# Editing an antibody Fv against a CRP/FNR family regulator

The target is a CRP/FNR family transcriptional regulator from Megamonas.

Target sequence: MPCAFAKVMNENIHLEAITYKLATKRLCTVTWAMQQMMFTSFDKRLAEFLLNESNTTNSDEINMTHEQIAKLMGSAREVVTRMLKYFSTEGYVELTRGKVKIINKQALEKL

Starting Fv, numbered sequentially along each chain: VH: QVQLVQSGAEVKKPGASVKVSCKAFGYTFTSYLMHWVRQAPGQGLEWVGWINPKNGRINYAQKFQGRVTMTRDTSISTAYMELSRLRSDDTAVYYCARHDFSIFGMTIWGQGTMVTVSS VL: DIQMTQSPSSVSASVGDRVTIACRASESNDGFVNWYQQRPGKAPQLLIYADDNLLSGVPSRFSGSGSGTDFTLTINSLQPEDFATYYCQQDYFGTVTFGGGTKLEIK

Predicted complex (target, then binder):
Amino acid sequence: MPCAFAKVMNENIHLEAITYKLATKRLCTVTWAMQQMMFTSFDKRLAEFLLNESNTTNSDEINMTHEQIAKLMGSAREVVTRMLKYFSTEGYVELTRGKVKIINKQALEKL
Amino acid sequence: QVQLVQSGAEVKKPGASVKVSCKAFGYTFTSYLMHWVRQAPGQGLEWVGWINPKNGRINYAQKFQGRVTMTRDTSISTAYMELSRLRSDDTAVYYCARHDFSIFGMTIWGQGTMVTVSS
Amino acid sequence: DIQMTQSPSSVSASVGDRVTIACRASESNDGFVNWYQQRPGKAPQLLIYADDNLLSGVPSRFSGSGSGTDFTLTINSLQPEDFATYYCQQDYFGTVTFGGGTKLEIK
């Protein structure tokens, strides 16, 4: 049971107890598909977050860790990290320790 | 059916250049990042860099700055890595590897291209 | 740049054994660790992504754990096909770094 759902189960003993009789292979497959759907829709939410933060602080530099961003967005840190790295490879942002710098604001706005 | 097919083995002299190709099959070439990773005989994996085939952005390992050039031709779904001013310690198998953003890992690898640099 | 120190460099084990491979990053970051398996004469294959997630089709005897700077790959009940070289890998703000590798040999 080594999918993201299994990780949540191990961190929550009550959920783990409830699901022992479930067909774990099917559950992991459904959870993986849900994660893919959430990741593909997440780009607009993250872009909006970065743009709003930039406008509020009047700066292209968001001085936050990925964990801090995730907490504010109600999202998993690993999802935020993966999407920010995608934005970096597209040229929308530049990433350094504790900082996200907006490089192409127009591209983020078009998401 | 998804696969990466690389050009054949090369033998070069010190000071020469080599250009390795990596042709993508079975997927949308421009939707995935392409890494280059090398492995000297009996040694570990060493990252050379990546190219984004969609827009041509690159990132090279510092060790290779100034000697490596990564390009692509989207019309034939092919990525290229050129390494110049070759030295004997550039002898290695050079892999291309497709990056999957949904899991953020190198999920598809080419078969490797042996580049031998000898006098 | 970060350095990934992998230990041990080699290990001898028997079928059915439990093996743990360690990987240490020279500093902590917002990144995560991936694990690759490479069989002799073959290209590497991704096993585990984002510290502890198994890629589809990877047997449940493989597991990953860790945080901060210390990460482990564990193989429970080794099988003959598991004898290979294993690499950890991290992305540090766009720069990819591999560990030195751990060769798992049959005893």

Every structure and binding verdict here comes from computation rather than experiment.

## 1. VH F104G

Q: How does VH F104G compare with the starting design, our first parent, in affinity for the target?

A: It is predicted to outperform it. In CDR-H3, VH F104 rests against target R82 and K85, whereas glycine only grazes R82. Less contact does not explain a gain, though the bulky ring may fit poorly between these long, charged side chains. This mutant becomes the parent.

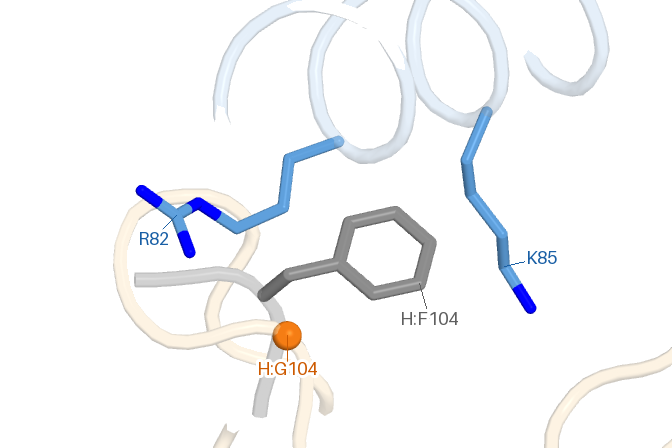
VH F104G beside target R82 and K85, with the old side chain gray, the new one orange and target residues blue, as in every close-up. These views use one predicted model apiece and draw its polar contacts as dashes; some don't hold up in repeat predictions, and the text doesn't count them.

## 2. VH N52E

Q: Is VH N52E better than the parent, worse, or a tie?

A: Far worse, by prediction. VH N52, in CDR-H2, hydrogen-bonds to target E90 and the backbone of T89. With glutamate, the complex cannot be modelled reliably. A plausible reason is that glutamate lacks asparagine's hydrogen-bond donor and brings negative charge up to target E90. The parent stays.

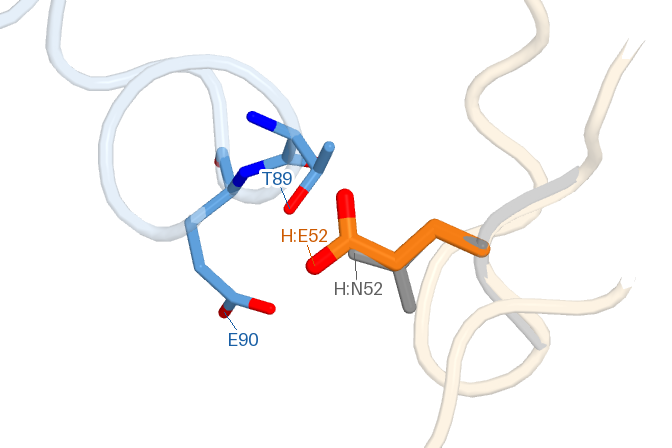
VH N52E laid onto the parent's pose, with target T89 and E90.

## 3. VH N52R, VH G104Y and VL Y92W

Q: What do VH N52R, VH G104Y and VL Y92W together do to complex formation?

A: It is predicted to be strongly disfavoured. In the parent, VH N52 bonds to target T89 and E90, while VH G104 and VL Y92 merely brush target R82 and R97, respectively. All three side chains grow, and no trustworthy binding arrangement emerges. Losing the asparagine is a reasonable suspect, but no edit is isolated, and none is kept.

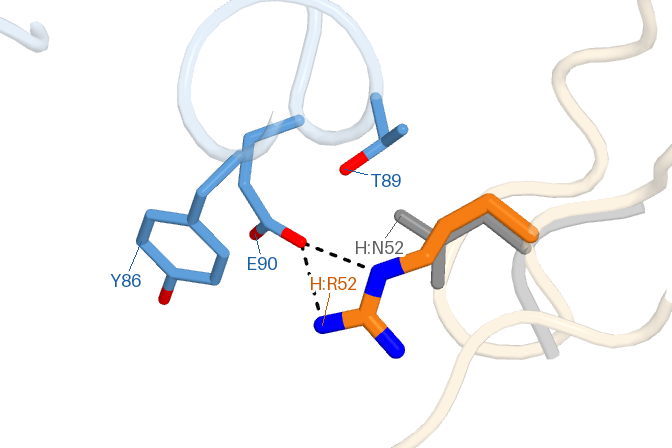
VH N52R with target Y86, T89 and E90.

## 4. VL F93Y

Q: Does VL F93Y make the binder stickier?

A: Yes, it is predicted to be stickier. In CDR-L3, VL F93 lies against target L95, T96 and R97. Tyrosine preserves that packing and also reaches target H66. The added hydroxyl probably suits the polar edge of this patch while the ring goes on covering the rest. The edit carries forward.

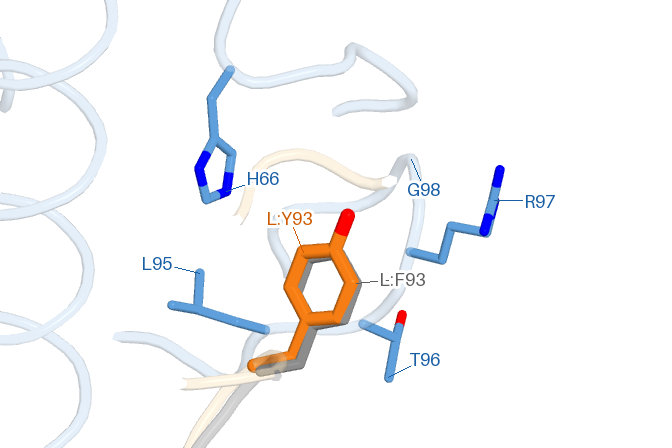
VL F93Y with target H66, L95, T96, R97 and G98.

## 5. VH S102E

Q: Were the binder to carry VH S102E, how would it fare?

A: It is expected to bind worse than the parent. Either residue makes a backbone hydrogen bond to target R82, so glutamate adds charge to CDR-H3 without earning a salt bridge. VH H99 also loses its packing against target K85, which may contribute. Serine stays.

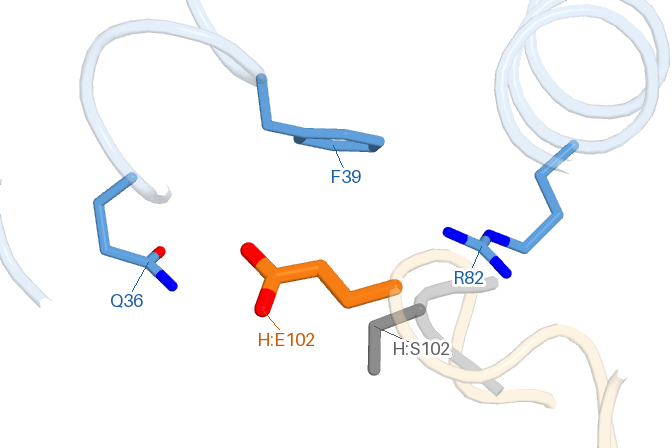
VH S102E with target Q36, F39 and R82.

## 6. VH F101Y and VL N53K

Q: Do VH F101Y and VL N53K cost us anything in binding?

A: No, they gain predicted binding. VH F101 packs against target K85, Y86 and T89. Tyrosine still covers K85 and Y86, reaches target F39 and hydrogen-bonds to T89. In CDR-L2, VL N53 has no consistent partner, but lysine forms a salt bridge with target E78.

Elsewhere, VH N55 and VL D30 gain hydrogen bonds, while VH H99 and VL F32 lose some packing. Either edit could account for the improvement, and both enter the parent.

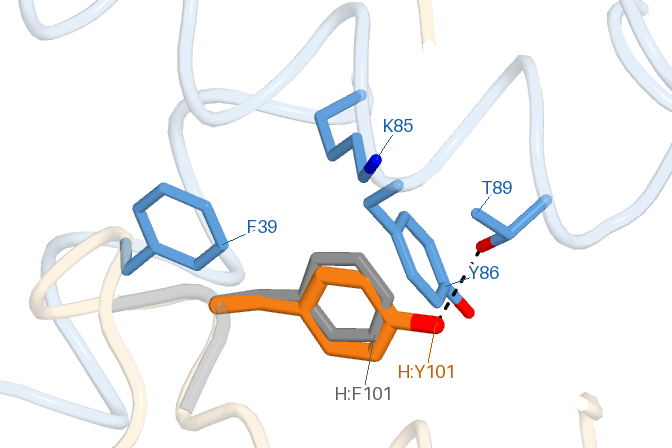
VH F101Y with target F39, K85, Y86 and T89, the old binder laid onto the new pose.

## 7. VL D30T

Q: How does the affinity of VL D30T compare with the parent's?

A: It is predicted to fall short. VL D30, in CDR-L1, sits against target T65 and H66, bonds to the H66 backbone, and makes backbone hydrogen bonds to R77 and T81. Threonine retains only the R77 bond. Its branched, neutral side chain seems a poor substitute for the carboxylate, despite some new packing elsewhere. Aspartate stays.

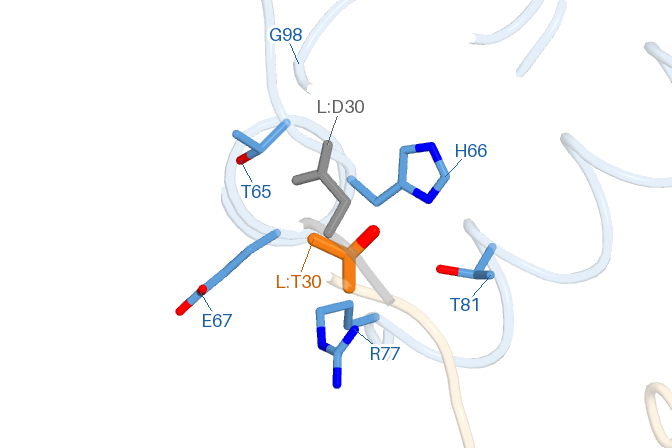
VL D30T among target residues including T65, H66, R77 and T81.

## 8. VH N55Q and VL K53Y

Q: Better, worse or tie for VH N55Q with VL K53Y?

A: Worse, as computed. VH N55 hydrogen-bonds to the backbone of target T89 and E90. The longer glutamine bonds only to E90, although VH R57 picks up the T89 backbone. Tyrosine at VL 53 trades the salt bridge with target E78 for glancing contact with P2 and E78. The lost charge pairing may matter, but the edits are not separated. Both are dropped.

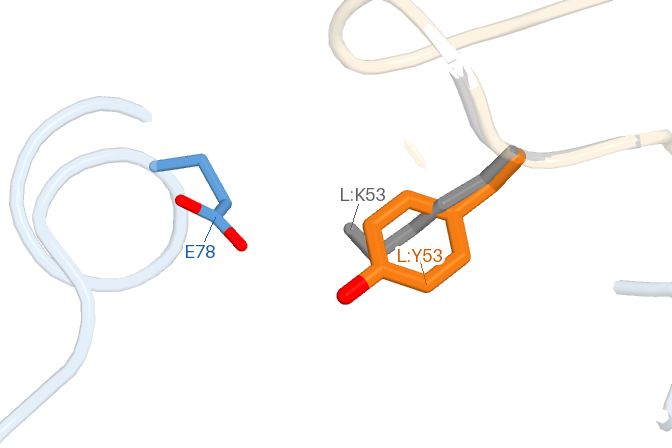
VL K53Y with target E78, the old binder laid onto the new pose.

## 9. VL G31Y, VL F32W and VL Y93Q

Q: How does complex formation respond to VL G31Y, F32W and Y93Q?

A: It is predicted to be much less favourable. Tyrosine at VL 31 packs against target H66 and T81 but gives up glycine's backbone bond to R77. Tryptophan at VL 32 keeps target T81 and R82 and loses E78. Glutamine at VL 93 holds only target T96, letting go of H66, L95 and R97. Crowding in CDR-L1 and the missing CDR-L3 ring could both contribute. The parent is unchanged.

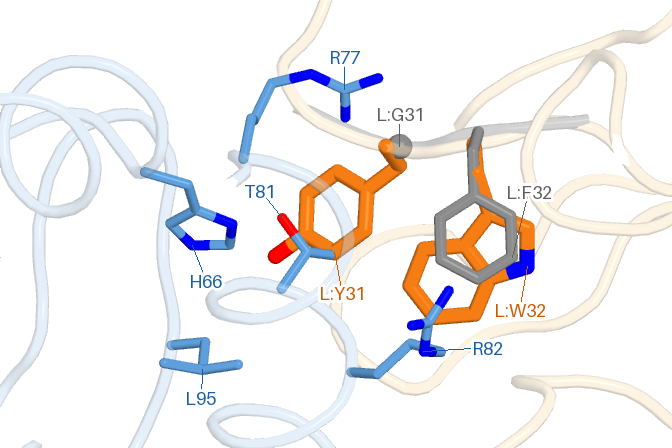
VL F32W and G31Y with target H66, R77, T81, R82 and L95, the old binder laid onto the new pose.

## 10. VH W50D, VL G31N and VL K53R

Q: How would a binder carrying VH W50D, VL G31N and VL K53R fare?

A: It is expected to do better than the parent. VH W50, in CDR-H2, leans on target T89, whereas aspartate just skims K85. Asparagine at VL 31 exchanges the backbone bond to target R77 for light contact with R77 and T81. Arginine at VL 53 keeps the salt bridge with target E78.

Meanwhile, VH K54 gains a hydrogen bond to target Y86 and packing against E90, VL F32 shifts from target R82 to R77, and VL D30 and A50 lose some contact. This mixed picture does not pin down the source of the gain. All three edits carry forward.

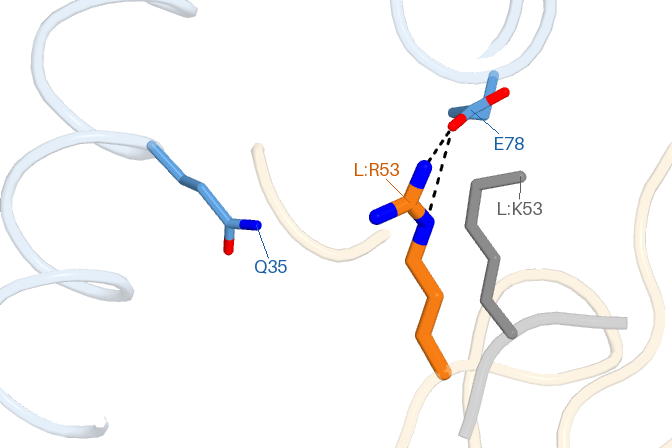
VL K53R with target Q35 and E78.

## 11. VL G94F

Q: Is the binder stickier with VL G94F?

A: No, it is predicted to be far less sticky. VL G94, in CDR-L3, hardly meets target K85, and phenylalanine finds only faint contact with S88, E94 and L95. VL D91 stops packing against target K85, and VH K54 loses its bond to target Y86. The loop may need glycine's small size or backbone freedom, so it stays.

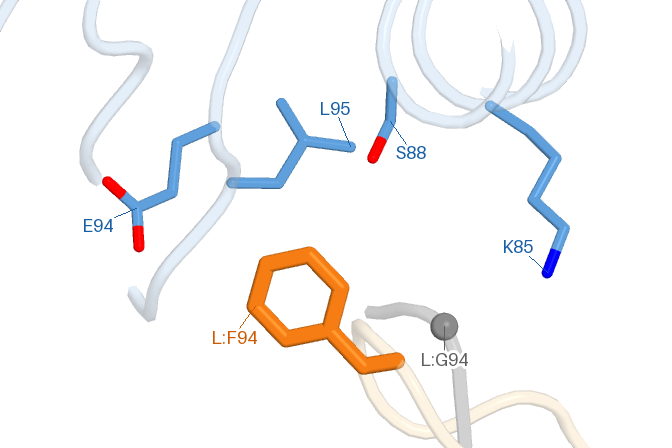
VL G94F with target K85, S88, E94 and L95.

## 12. VH Y101T and VL S28N

Q: Do VH Y101T and VL S28N cost us anything in binding?

A: Yes, a large loss is predicted. VH Y101 contacts target F39, K85, Y86 and T89, and VL S28 makes a backbone hydrogen bond to target R97. The mutant's placement is too uncertain to read new contacts. Threonine is probably too small to replace the ring, though the VL edit may share the blame. Neither is kept.

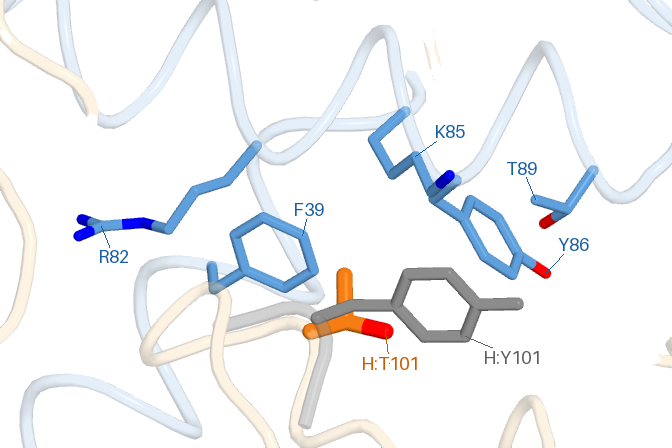
VH Y101T laid onto the parent's pose, with target F39, R82, K85, Y86 and T89.

## 13. VH S102M

Q: Where does VH S102M stand against the parent in affinity?

A: It is predicted to match closely. VH S102 now touches target F39 as well as making its backbone bond to R82. Methionine keeps both and extends to target Q35 and Q36. Packing against these polar residues may be worth too little to repay ordering a flexible side chain. Serine stays.

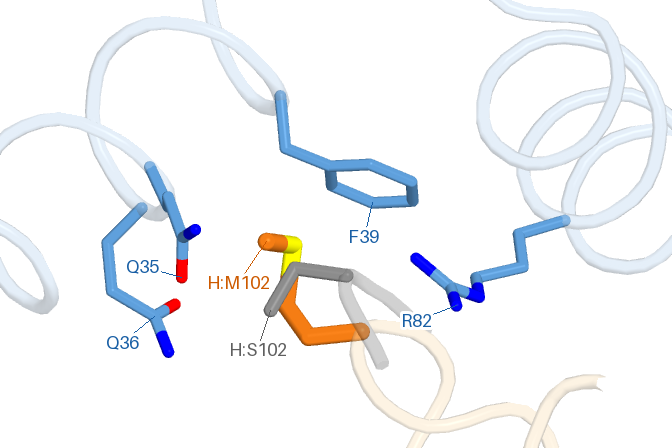
VH S102M with target Q35, Q36, F39 and R82.

## 14. VL R53K

Q: Is VL R53K better, worse or a tie?

A: A predicted tie. Lysine, like arginine, forms the salt bridge with target E78, and it also packs against that residue. The positive charge appears to matter more than which side chain supplies it. This suggests that mutant 10 owes its gain to one or both of its other edits. Arginine remains.

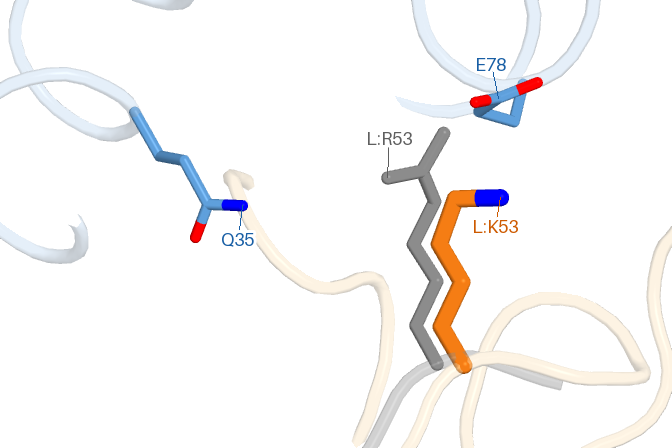
VL R53K with target Q35 and E78.

## 15. VH I103T and VL Y92D

Q: What effect do VH I103T and VL Y92D have on complex formation?

A: It is predicted to be disfavoured. Before and after, VH 103 only grazes target R82 and VL 92 only grazes target R97, so direct contacts explain little. VL E27 gains packing, but VH K54, VH S102 and VL D91 lose contacts. The larger original residues may help shape their loops. Neither edit is adopted.

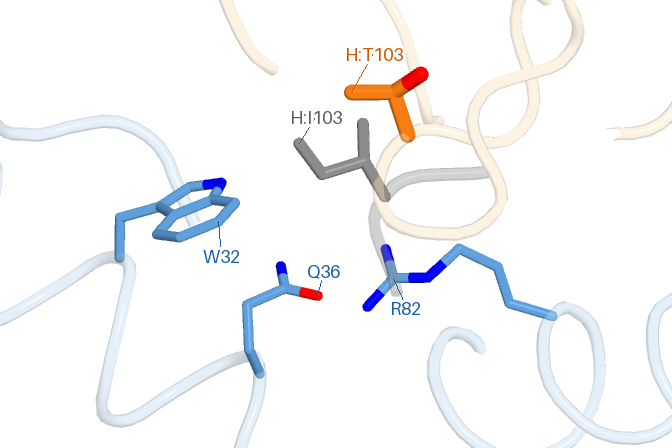
VH I103T with target W32, Q36 and R82.

## 16. VH I103V

Q: Does VH I103V make the binder stickier?

A: No, it is modelled as about equally sticky. Valine, also branched and hydrophobic, has the same marginal contact with target R82. The bond from VH K54 to target Y86 and the packing of VH S102 against target F39 disappear at no apparent cost. The parent keeps isoleucine.

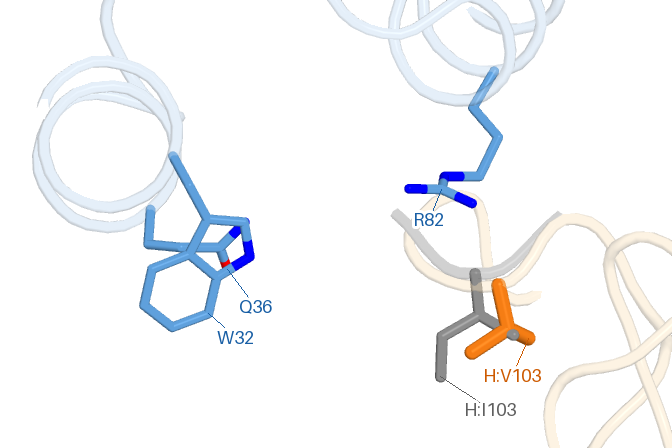
VH I103V with target W32, Q36 and R82.

## 17. VL A50K

Q: Were the binder to carry VL A50K, how would it fare?

A: It is expected to bind far worse. VL A50, in CDR-L2, scarcely reaches target E78 and R82, while lysine packs against E78 and forms a salt bridge with it. The contacts do not explain the drop, since those lost elsewhere also vanish harmlessly in mutant 16. Lysine may be cramped, or repelled by VL R53 and target R82. Alanine stays.

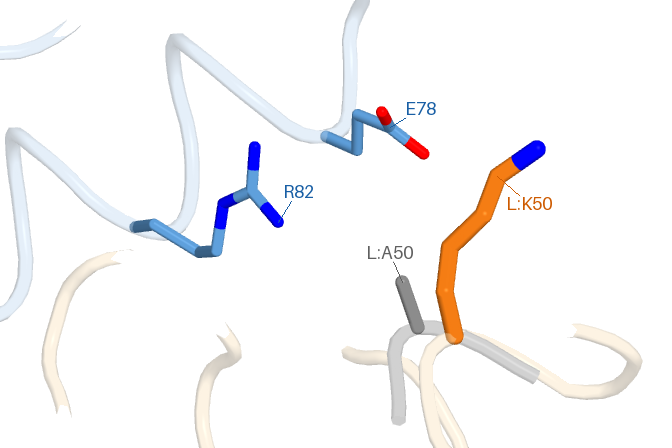
VL A50K with target E78 and R82.

## What this target wants

The best design overall is mutant 10, predicted to bind far better than the start. It carries VH W50D, F101Y and F104G, with VL G31N, N53R and F93Y.

Final sequence: VH: QVQLVQSGAEVKKPGASVKVSCKAFGYTFTSYLMHWVRQAPGQGLEWVGDINPKNGRINYAQKFQGRVTMTRDTSISTAYMELSRLRSDDTAVYYCARHDYSIGGMTIWGQGTMVTVSS VL: DIQMTQSPSSVSASVGDRVTIACRASESNDNFVNWYQQRPGKAPQLLIYADDRLLSGVPSRFSGSGSGTDFTLTINSLQPEDFATYYCQQDYYGTVTFGGGTKLEIK

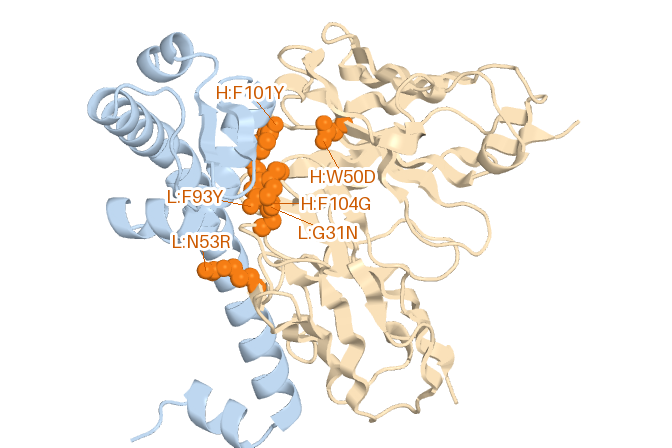
The final complex, with the target pale blue, the binder pale orange and side chains that differ from the start as orange spheres.

The predictions favour tyrosine on two patches: VH 101 against target F39, K85, Y86 and T89, and VL 93 against target L95 to R97. Around these, they favour short polar residues, with VH N52 and N55 near target T89 and E90, and VL D30 near target T65 and H66. VL F32 adds a ring against target R77, E78 and T81.

Complementary charges complete the modelled interface. Lysine or arginine at VL 53 meets target E78, VH K54 meets target E90, VL D91 meets target K85, and VL E27 meets target R97.

The predictions also favour staying small at VH 104, VL 50 and VL 94, and they argue against glutamate at VH 52 or 102 and threonine at VL 30. Extra contact alone is a poor guide here: a new salt bridge can accompany a large predicted loss, and removing a ring can bring a predicted gain.